Design review of an antibody Fv against a Psychrobacter PAAR domain-containing protein

A lysine in a short loop, one of four in a stretch of five residues, is the most distinctive feature of this site. The target is a PAAR domain-containing protein from Psychrobacter, possibly a single domain of it, and the binder is an antibody Fv. All structures and effects described here come from comparing computed models, and none has been measured.

Target sequence: MAAYITVGAKTSHGGTVISGSPHTTHNGIPVARRGDKVICKKCKKVTTILSGDASFIVDGAPIARGGDVTSCGAKLIASQQSFAESDFDVMGVEQAAPLQFPKATL

Starting design: VH: EVKLVESGGGLVAPGGSLKLSCAASGFTFSDYDMSWVRQTPEKRLEWVAYIFAEPGYQYYPDTVKGRFTISRDNAKNTLYLQMSSLKSEDTAIYYCIREDKPIYYWGQGTTLTVSS VL: DVLMTQTPLSLPVSLGDQASISCRSSQTLLDDDGEIYLEWYLQKPGQSPKLLIYRASNRFSGVPDRFSGSGSGTDFTLKISRVEAEDLGVYYCFQDFTLPDTFGGGTKLEIK

Binder residues carry H: or L: for the heavy or light chain, and target residues have no prefix. Numbering is sequential along each chain, not by an antibody scheme.

That lysine is K41, which forms salt bridges with H:E99 and L:D101 in the starting model. Its neighbour K42 faces three aspartates in CDR-L1. CDR-L3 lies along K10, H13 and G14, while CDR-H2 covers the hydrophobic strand residues I18, I39 and V46. Each mutant is made from the current lead, initially the starting design, and compared with it.

Should L:F97K and L:T98L be adopted, the target is predicted to be held far more weakly. In the current lead, these CDR-L3 residues do complementary jobs: L:F97 rests against H13 and G14, and L:T98 hydrogen bonds to K10 and the G14 backbone. The mutant cannot be placed reliably. Losing a ring and a hydroxyl while adding positive charge near a lysine-rich surface could explain this, but the edits cannot be separated.

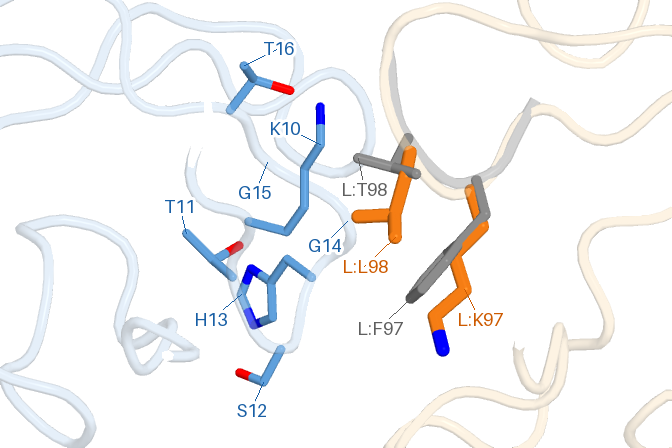
L:T98L and L:F97K overlaid on the earlier pose beside K10, H13 and G14, with old side chains gray, new ones orange and target residues blue. Only one of the repeated predictions is pictured each time, with dashes for its possible hydrogen bonds; the text goes by what most predictions agree on, which may be fewer bonds.

With H:K101R, the binder is predicted to grip the target more tightly. The original CDR-H3 lysine only leans against K41, whereas arginine keeps that contact and adds a hydrogen bond to the K41 backbone. Its longer reach and extra donors probably account for the gain, since the charge is unchanged. This mutant becomes the current lead.

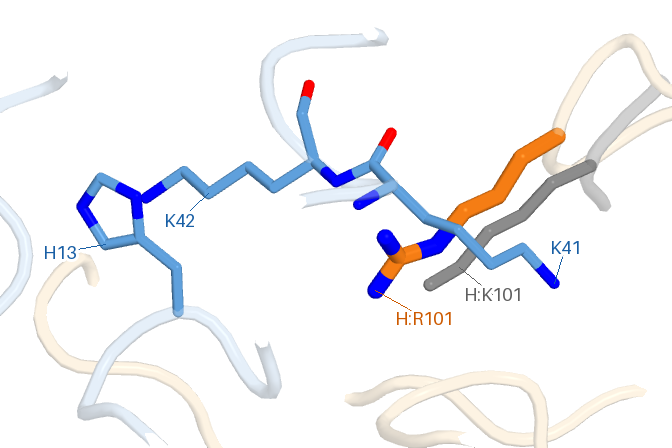
H:K101R with target residues H13, K41 and K42.

The mutant carrying L:D33N and L:T98L is predicted to bind less strongly. Neutralizing L:D33 removes its salt bridge to K42, and L:L98 gives up the threonine's hydrogen bonds to sit against K41 and K42 in a shifted pose. New salt bridges, H:E54 to K37 and H:E99 to K44, apparently do not make up for this, as H:R101 also leaves K41 and L:D31 loses its bridge to K42. Neither edit is kept.

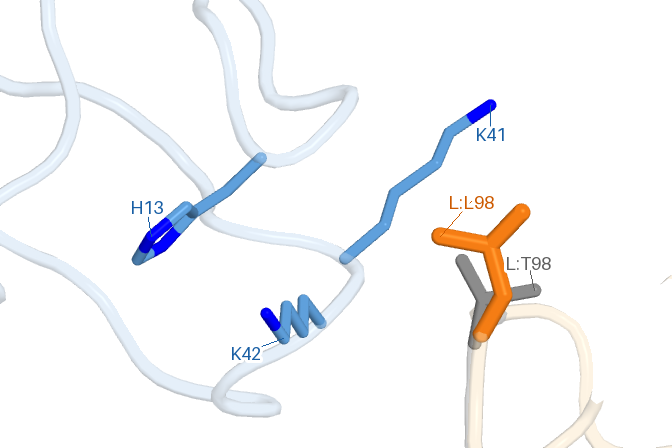
L:T98L near H13, K41 and K42, with the old binder overlaid on the new pose.

For H:Y104K, predicted affinity is essentially unaltered. The CDR-H3 tyrosine hydrogen bonds to K41, and its replacement puts a positive charge near that lysine instead. The H:R101 backbone bond also disappears, while H:F52 picks up K44. The contacts suggest a cost that the outcome does not show, and the current lead stays.

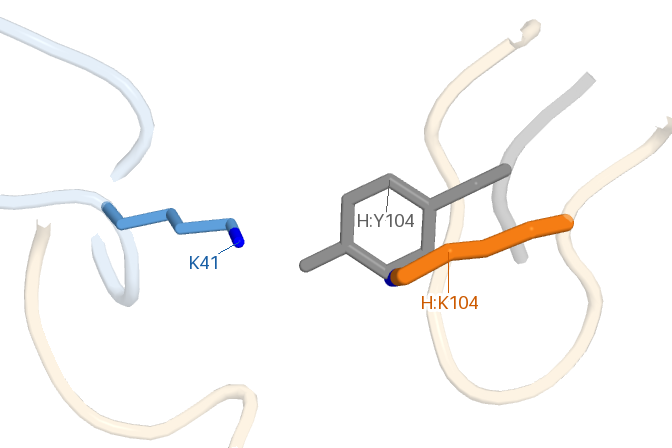
H:Y104K beside target K41.

For H:F52M together with H:Y57V, the computed verdict is beneficial. In CDR-H2, H:F52 touches I39 and H:Y57 spans I18, K37 and V46. Afterwards, methionine lies against K45 and V46, and valine takes I39 and V46. H:P55 gains V46 and H:Y59 gains I18, although H:R101 loses its backbone bond. The slimmer side chains may let the loop settle better over this hydrophobic patch. The credit belongs to the pair, and both enter the current lead.

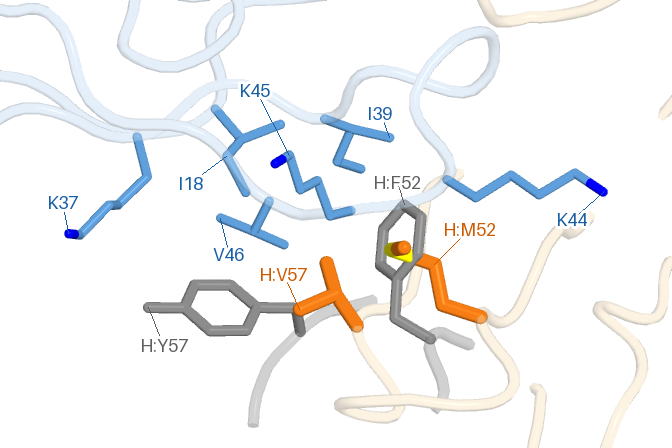
H:Y57V and H:F52M among I18, K37, I39, K45 and V46.

Next come H:R101Y, L:L99Q and L:D101Q, and modelled affinity worsens sharply. All three positions border K41. The tyrosine loses the arginine's contact, L:Q99 keeps the backbone bond to K10 but lets go of I39, and L:Q101 merely grazes K41 in place of a salt bridge. H:Y50 loses K41 too. Any relief from removing the arginine's positive charge seems outweighed by the lost ion pair and packing. The edits are dropped.

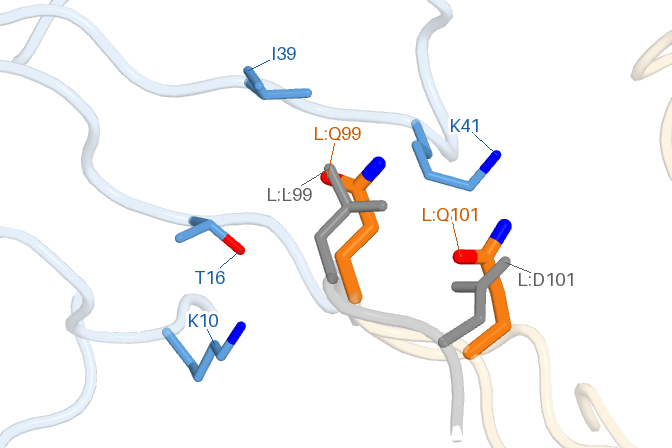
L:L99Q and L:D101Q with K10, T16, I39 and K41.

Should L:T98D and L:D101N be adopted, a much weaker hold is expected. In the current lead, L:T98 hydrogen bonds to K10, T16 and the G14 backbone, and L:D101 pairs with K41. The mutant has no dependable pose. Although net charge is preserved, aspartate cannot donate a hydrogen bond as threonine does, and asparagine cannot form a salt bridge. Either loss may be responsible, and neither edit stays.

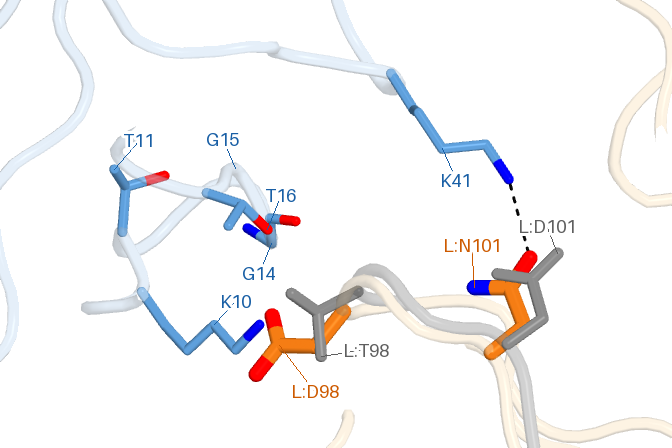
L:T98D and L:D101N with K10, G14, T16 and K41.

With H:Q58E, the binder is predicted to bind much as the current lead does. This CDR-H2 position makes no lasting contact as either glutamine or glutamate. An added acid seems to offer little without a lysine to pair with, so the edit is not carried forward.

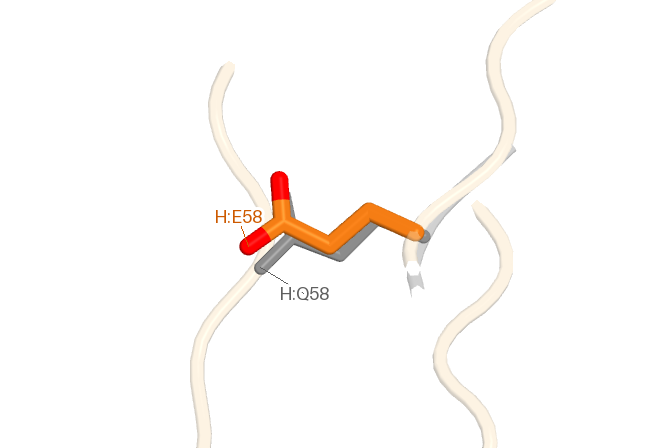
H:Q58E, with no target residue near enough to draw.

The H:Y50L and L:F97Y mutant is expected to bind less strongly. Leucine at this CDR-H2 position fails to reach K41, which the tyrosine lies against, while L:Y97 keeps the phenylalanine's contacts with H13 and G14. H:P55 also loses V46, and H:Y59 loses T16. The visible losses are in the heavy chain, which suggests H:Y50L as the cause without proving it. The current lead is unchanged.

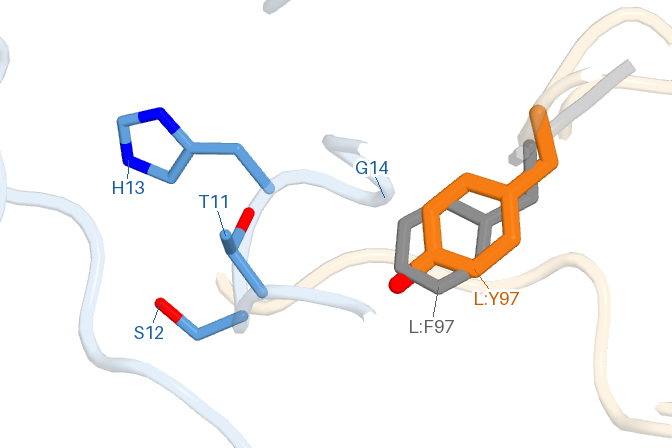
L:F97Y beside T11, S12, H13 and G14.

For H:M52E with L:D101N, predicted affinity is severely compromised. The edits remove the methionine that lies against K45 and V46 and the aspartate that pairs with K41, and no credible pose emerges. Glutamate might suit K45, but it is a poor partner for valine. L:D101 has now been neutralized in three mutants predicted to be much weaker, though never alone. Both edits are discarded.

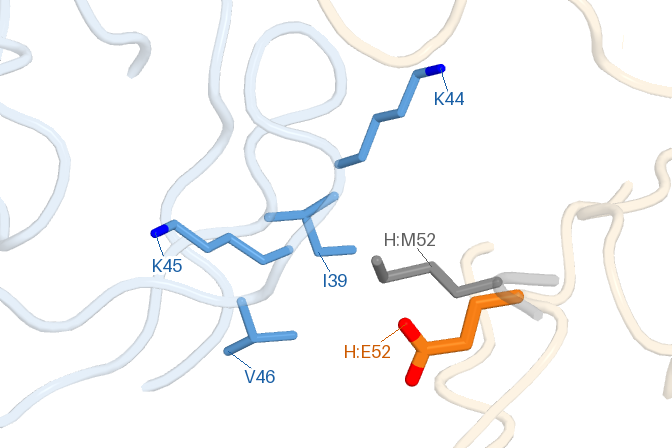
H:M52E overlaid on the earlier pose near I39, K44, K45 and V46.

For H:Y50H with L:L99F, the computed verdict is detrimental. Histidine, like leucine before it, loses the contact with K41. L:F99 retains the leucine's backbone bond to K10 and its contacts with I39 and K41. Elsewhere, H:Y59 comes away from I18 and I39, and the H:E99 salt bridge to K41 breaks. The smaller ring at H:50 or the bulkier one at L:99 could be disturbing these neighbours, and neither is kept.

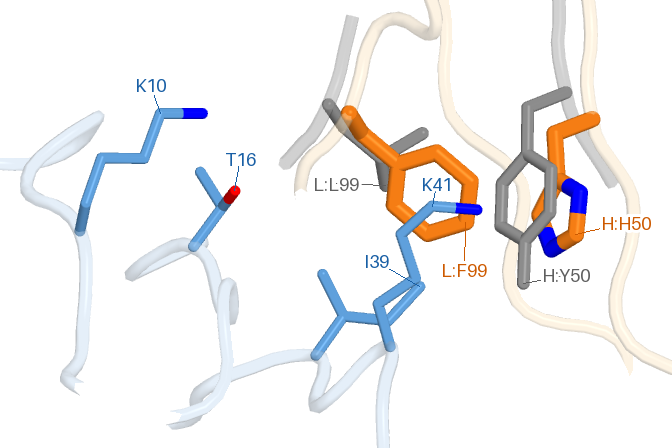
L:L99F and H:Y50H with K10, T16, I39 and K41.

Next is L:D32I, and modelled affinity worsens. The CDR-L1 aspartate hydrogen bonds to S12. Isoleucine still touches S12 but can bond only through its backbone, and a new backbone bond from L:L99 to T16 does not appear to compensate. This single edit suggests that a polar, acidic side chain suits the spot between S12 and K42, so the aspartate stays.

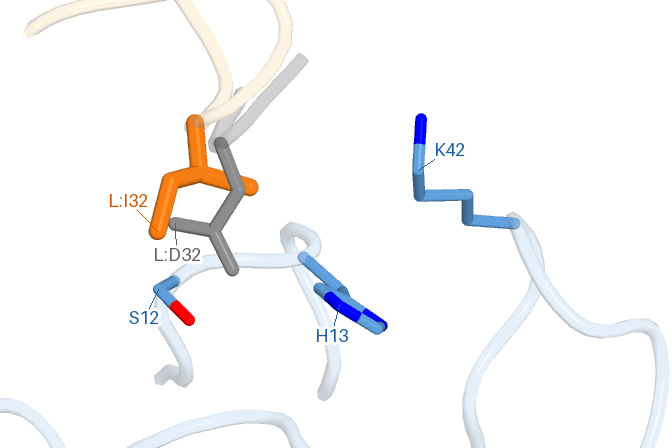
L:D32I beside S12, H13 and K42.

Should L:D31S be adopted, the target is expected to be held more weakly. The aspartate's salt bridge to K42 gives way to faint contact with S12 and K42. L:D33 gains some packing against K42, but H:Y50 and L:L99 both lose K41. Serine is polar yet short and uncharged, so the charge probably matters here even with two other aspartates alongside. L:D31 is retained.

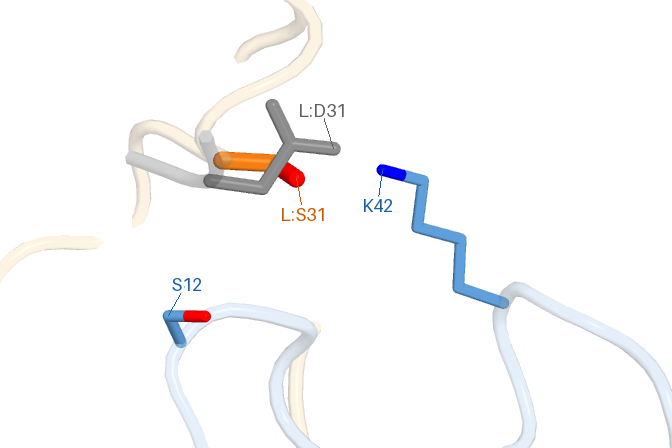
L:D31S with S12 and K42.

With H:G56P, L:L29V and L:A56V, the binder is predicted to grip more tightly. These positions lie in CDR-H2, CDR-L1 and CDR-L2 respectively, and none touches the target consistently before or after, so contacts do not explain the gain. Proline in place of glycine might stiffen CDR-H2, but no edit is isolated. All three join the current lead.

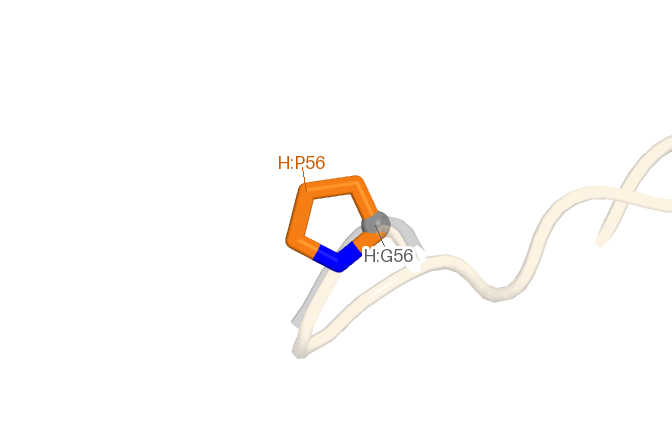
H:G56P, with no target residue within drawing range.

The H:Y59V and L:F97Y mutant is predicted to bind far less strongly. H:Y59 stretches across T16, I18 and I39, whereas valine only brushes I39. H:V57 loses I39 and V46, and H:Y50 loses K41, although H:M52 gains I39. L:Y97 adds hydrogen bonds to the S12 and G14 backbones, but these do not seem to offset the thinner hydrophobic coverage. The pair is set aside.

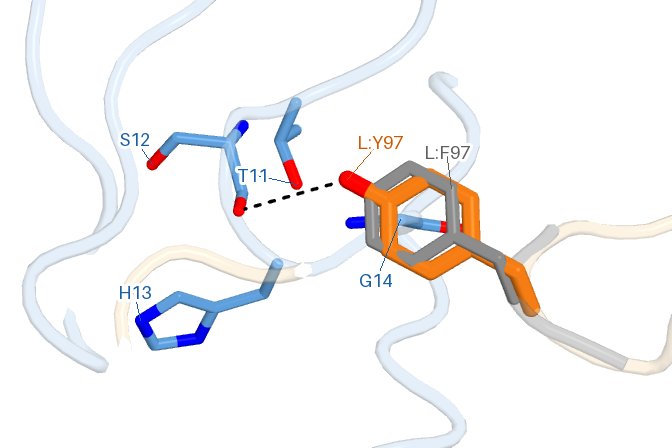
L:F97Y against target residues T11 through G14.

For H:M52F, H:R101K and L:F97Y together, predicted affinity is heavily compromised. The first two restore starting residues: phenylalanine returns to I39 and gives up K45 and V46, while lysine still touches K41. L:Y97 bonds to the G14 backbone, H:D100 gains a salt bridge to K44, and H:Y104 bonds to K41. The result fits the earlier gains at H:52 and H:101, but L:F97Y may share the cost, and the extra polar contacts bring no rescue. None of the edits is kept.

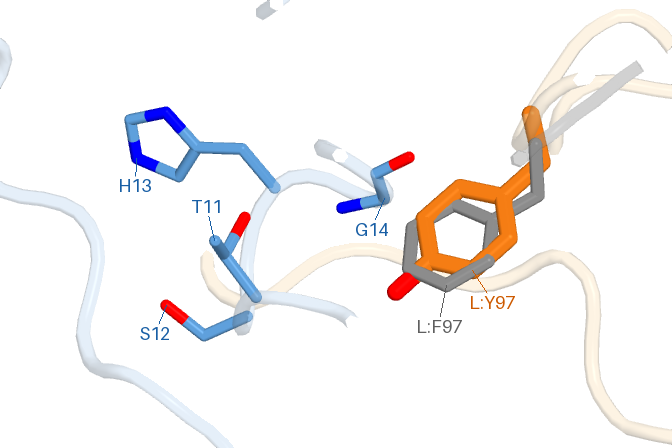
L:F97Y and the target segment T11, S12, H13 and G14.

For H:Y50K with L:D96N, the computed verdict is strongly detrimental. In the current lead, H:Y50 lies against K41 and L:D96 in CDR-L3 just brushes it. The mutant finds no trustworthy pose. Both edits make the surroundings of K41 more positive, so repulsion is a plausible cause, along with loss of the ring. The current lead stands.

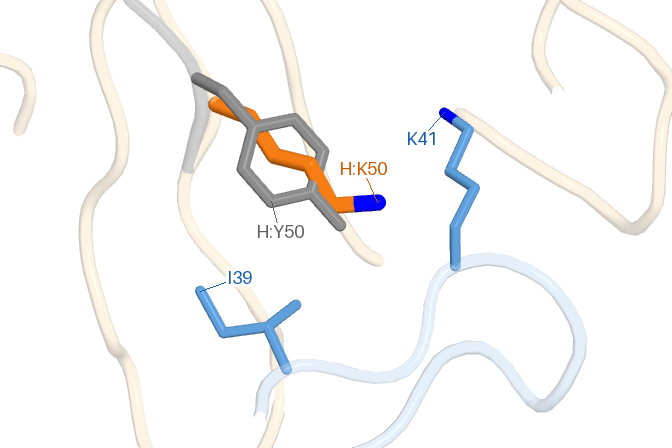
H:Y50K near I39 and K41.

The best design overall carries H:F52M, H:G56P, H:Y57V, H:K101R, L:L29V and L:A56V. It is predicted to bind far better than the starting design, though its modelled interface is only moderately certain.

Final design: VH: EVKLVESGGGLVAPGGSLKLSCAASGFTFSDYDMSWVRQTPEKRLEWVAYIMAEPPVQYYPDTVKGRFTISRDNAKNTLYLQMSSLKSEDTAIYYCIREDRPIYYWGQGTTLTVSS VL: DVLMTQTPLSLPVSLGDQASISCRSSQTVLDDDGEIYLEWYLQKPGQSPKLLIYRVSNRFSGVPDRFSGSGSGTDFTLKISRVEAEDLGVYYCFQDFTLPDTFGGGTKLEIK

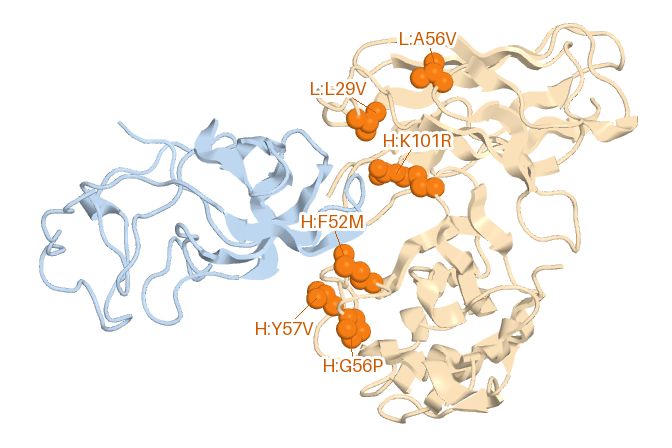
The whole final complex, with the target pale blue, the binder pale orange and side chains that differ from the start shown as orange spheres.

Against this target, the predictions favor acids placed directly against the loop lysines: H:E99 and L:D101 for K41, and L:D31, L:D32 and L:D33 for K42, with L:D32 also bonding to S12. Single edits support L:D31 and L:D32, while the case for the others rests on combined edits or contacts alone. Around K41, the predictions also favor tyrosine at H:50 and arginine over lysine at H:101, even though the arginine's backbone bond does not persist.

The strand surface of I18, I39 and V46 appears to want fitted hydrophobic coverage, with methionine at H:52 and valine at H:57 as a pair, a large ring at H:59 and leucine at L:99. The stretch from K10 to G14 is best served, among the residues tried, by phenylalanine at L:97 and a small hydroxyl-bearing threonine at L:98. The trio of H:P56, L:V29 and L:V56 is worth retaining, although its benefit is unexplained.

The models argue against neutralizing the acids that face K41 and K42, shrinking H:Y50 or H:Y59, and replacing L:T98 with leucine or aspartate. Lysine at H:50 or L:97 appears only in mutants predicted to be much weaker, though it is tolerated at H:104. An acid away from the contact surface brings no predicted gain, and neither does any mutant containing L:F97Y, even when the tyrosine makes extra hydrogen bonds.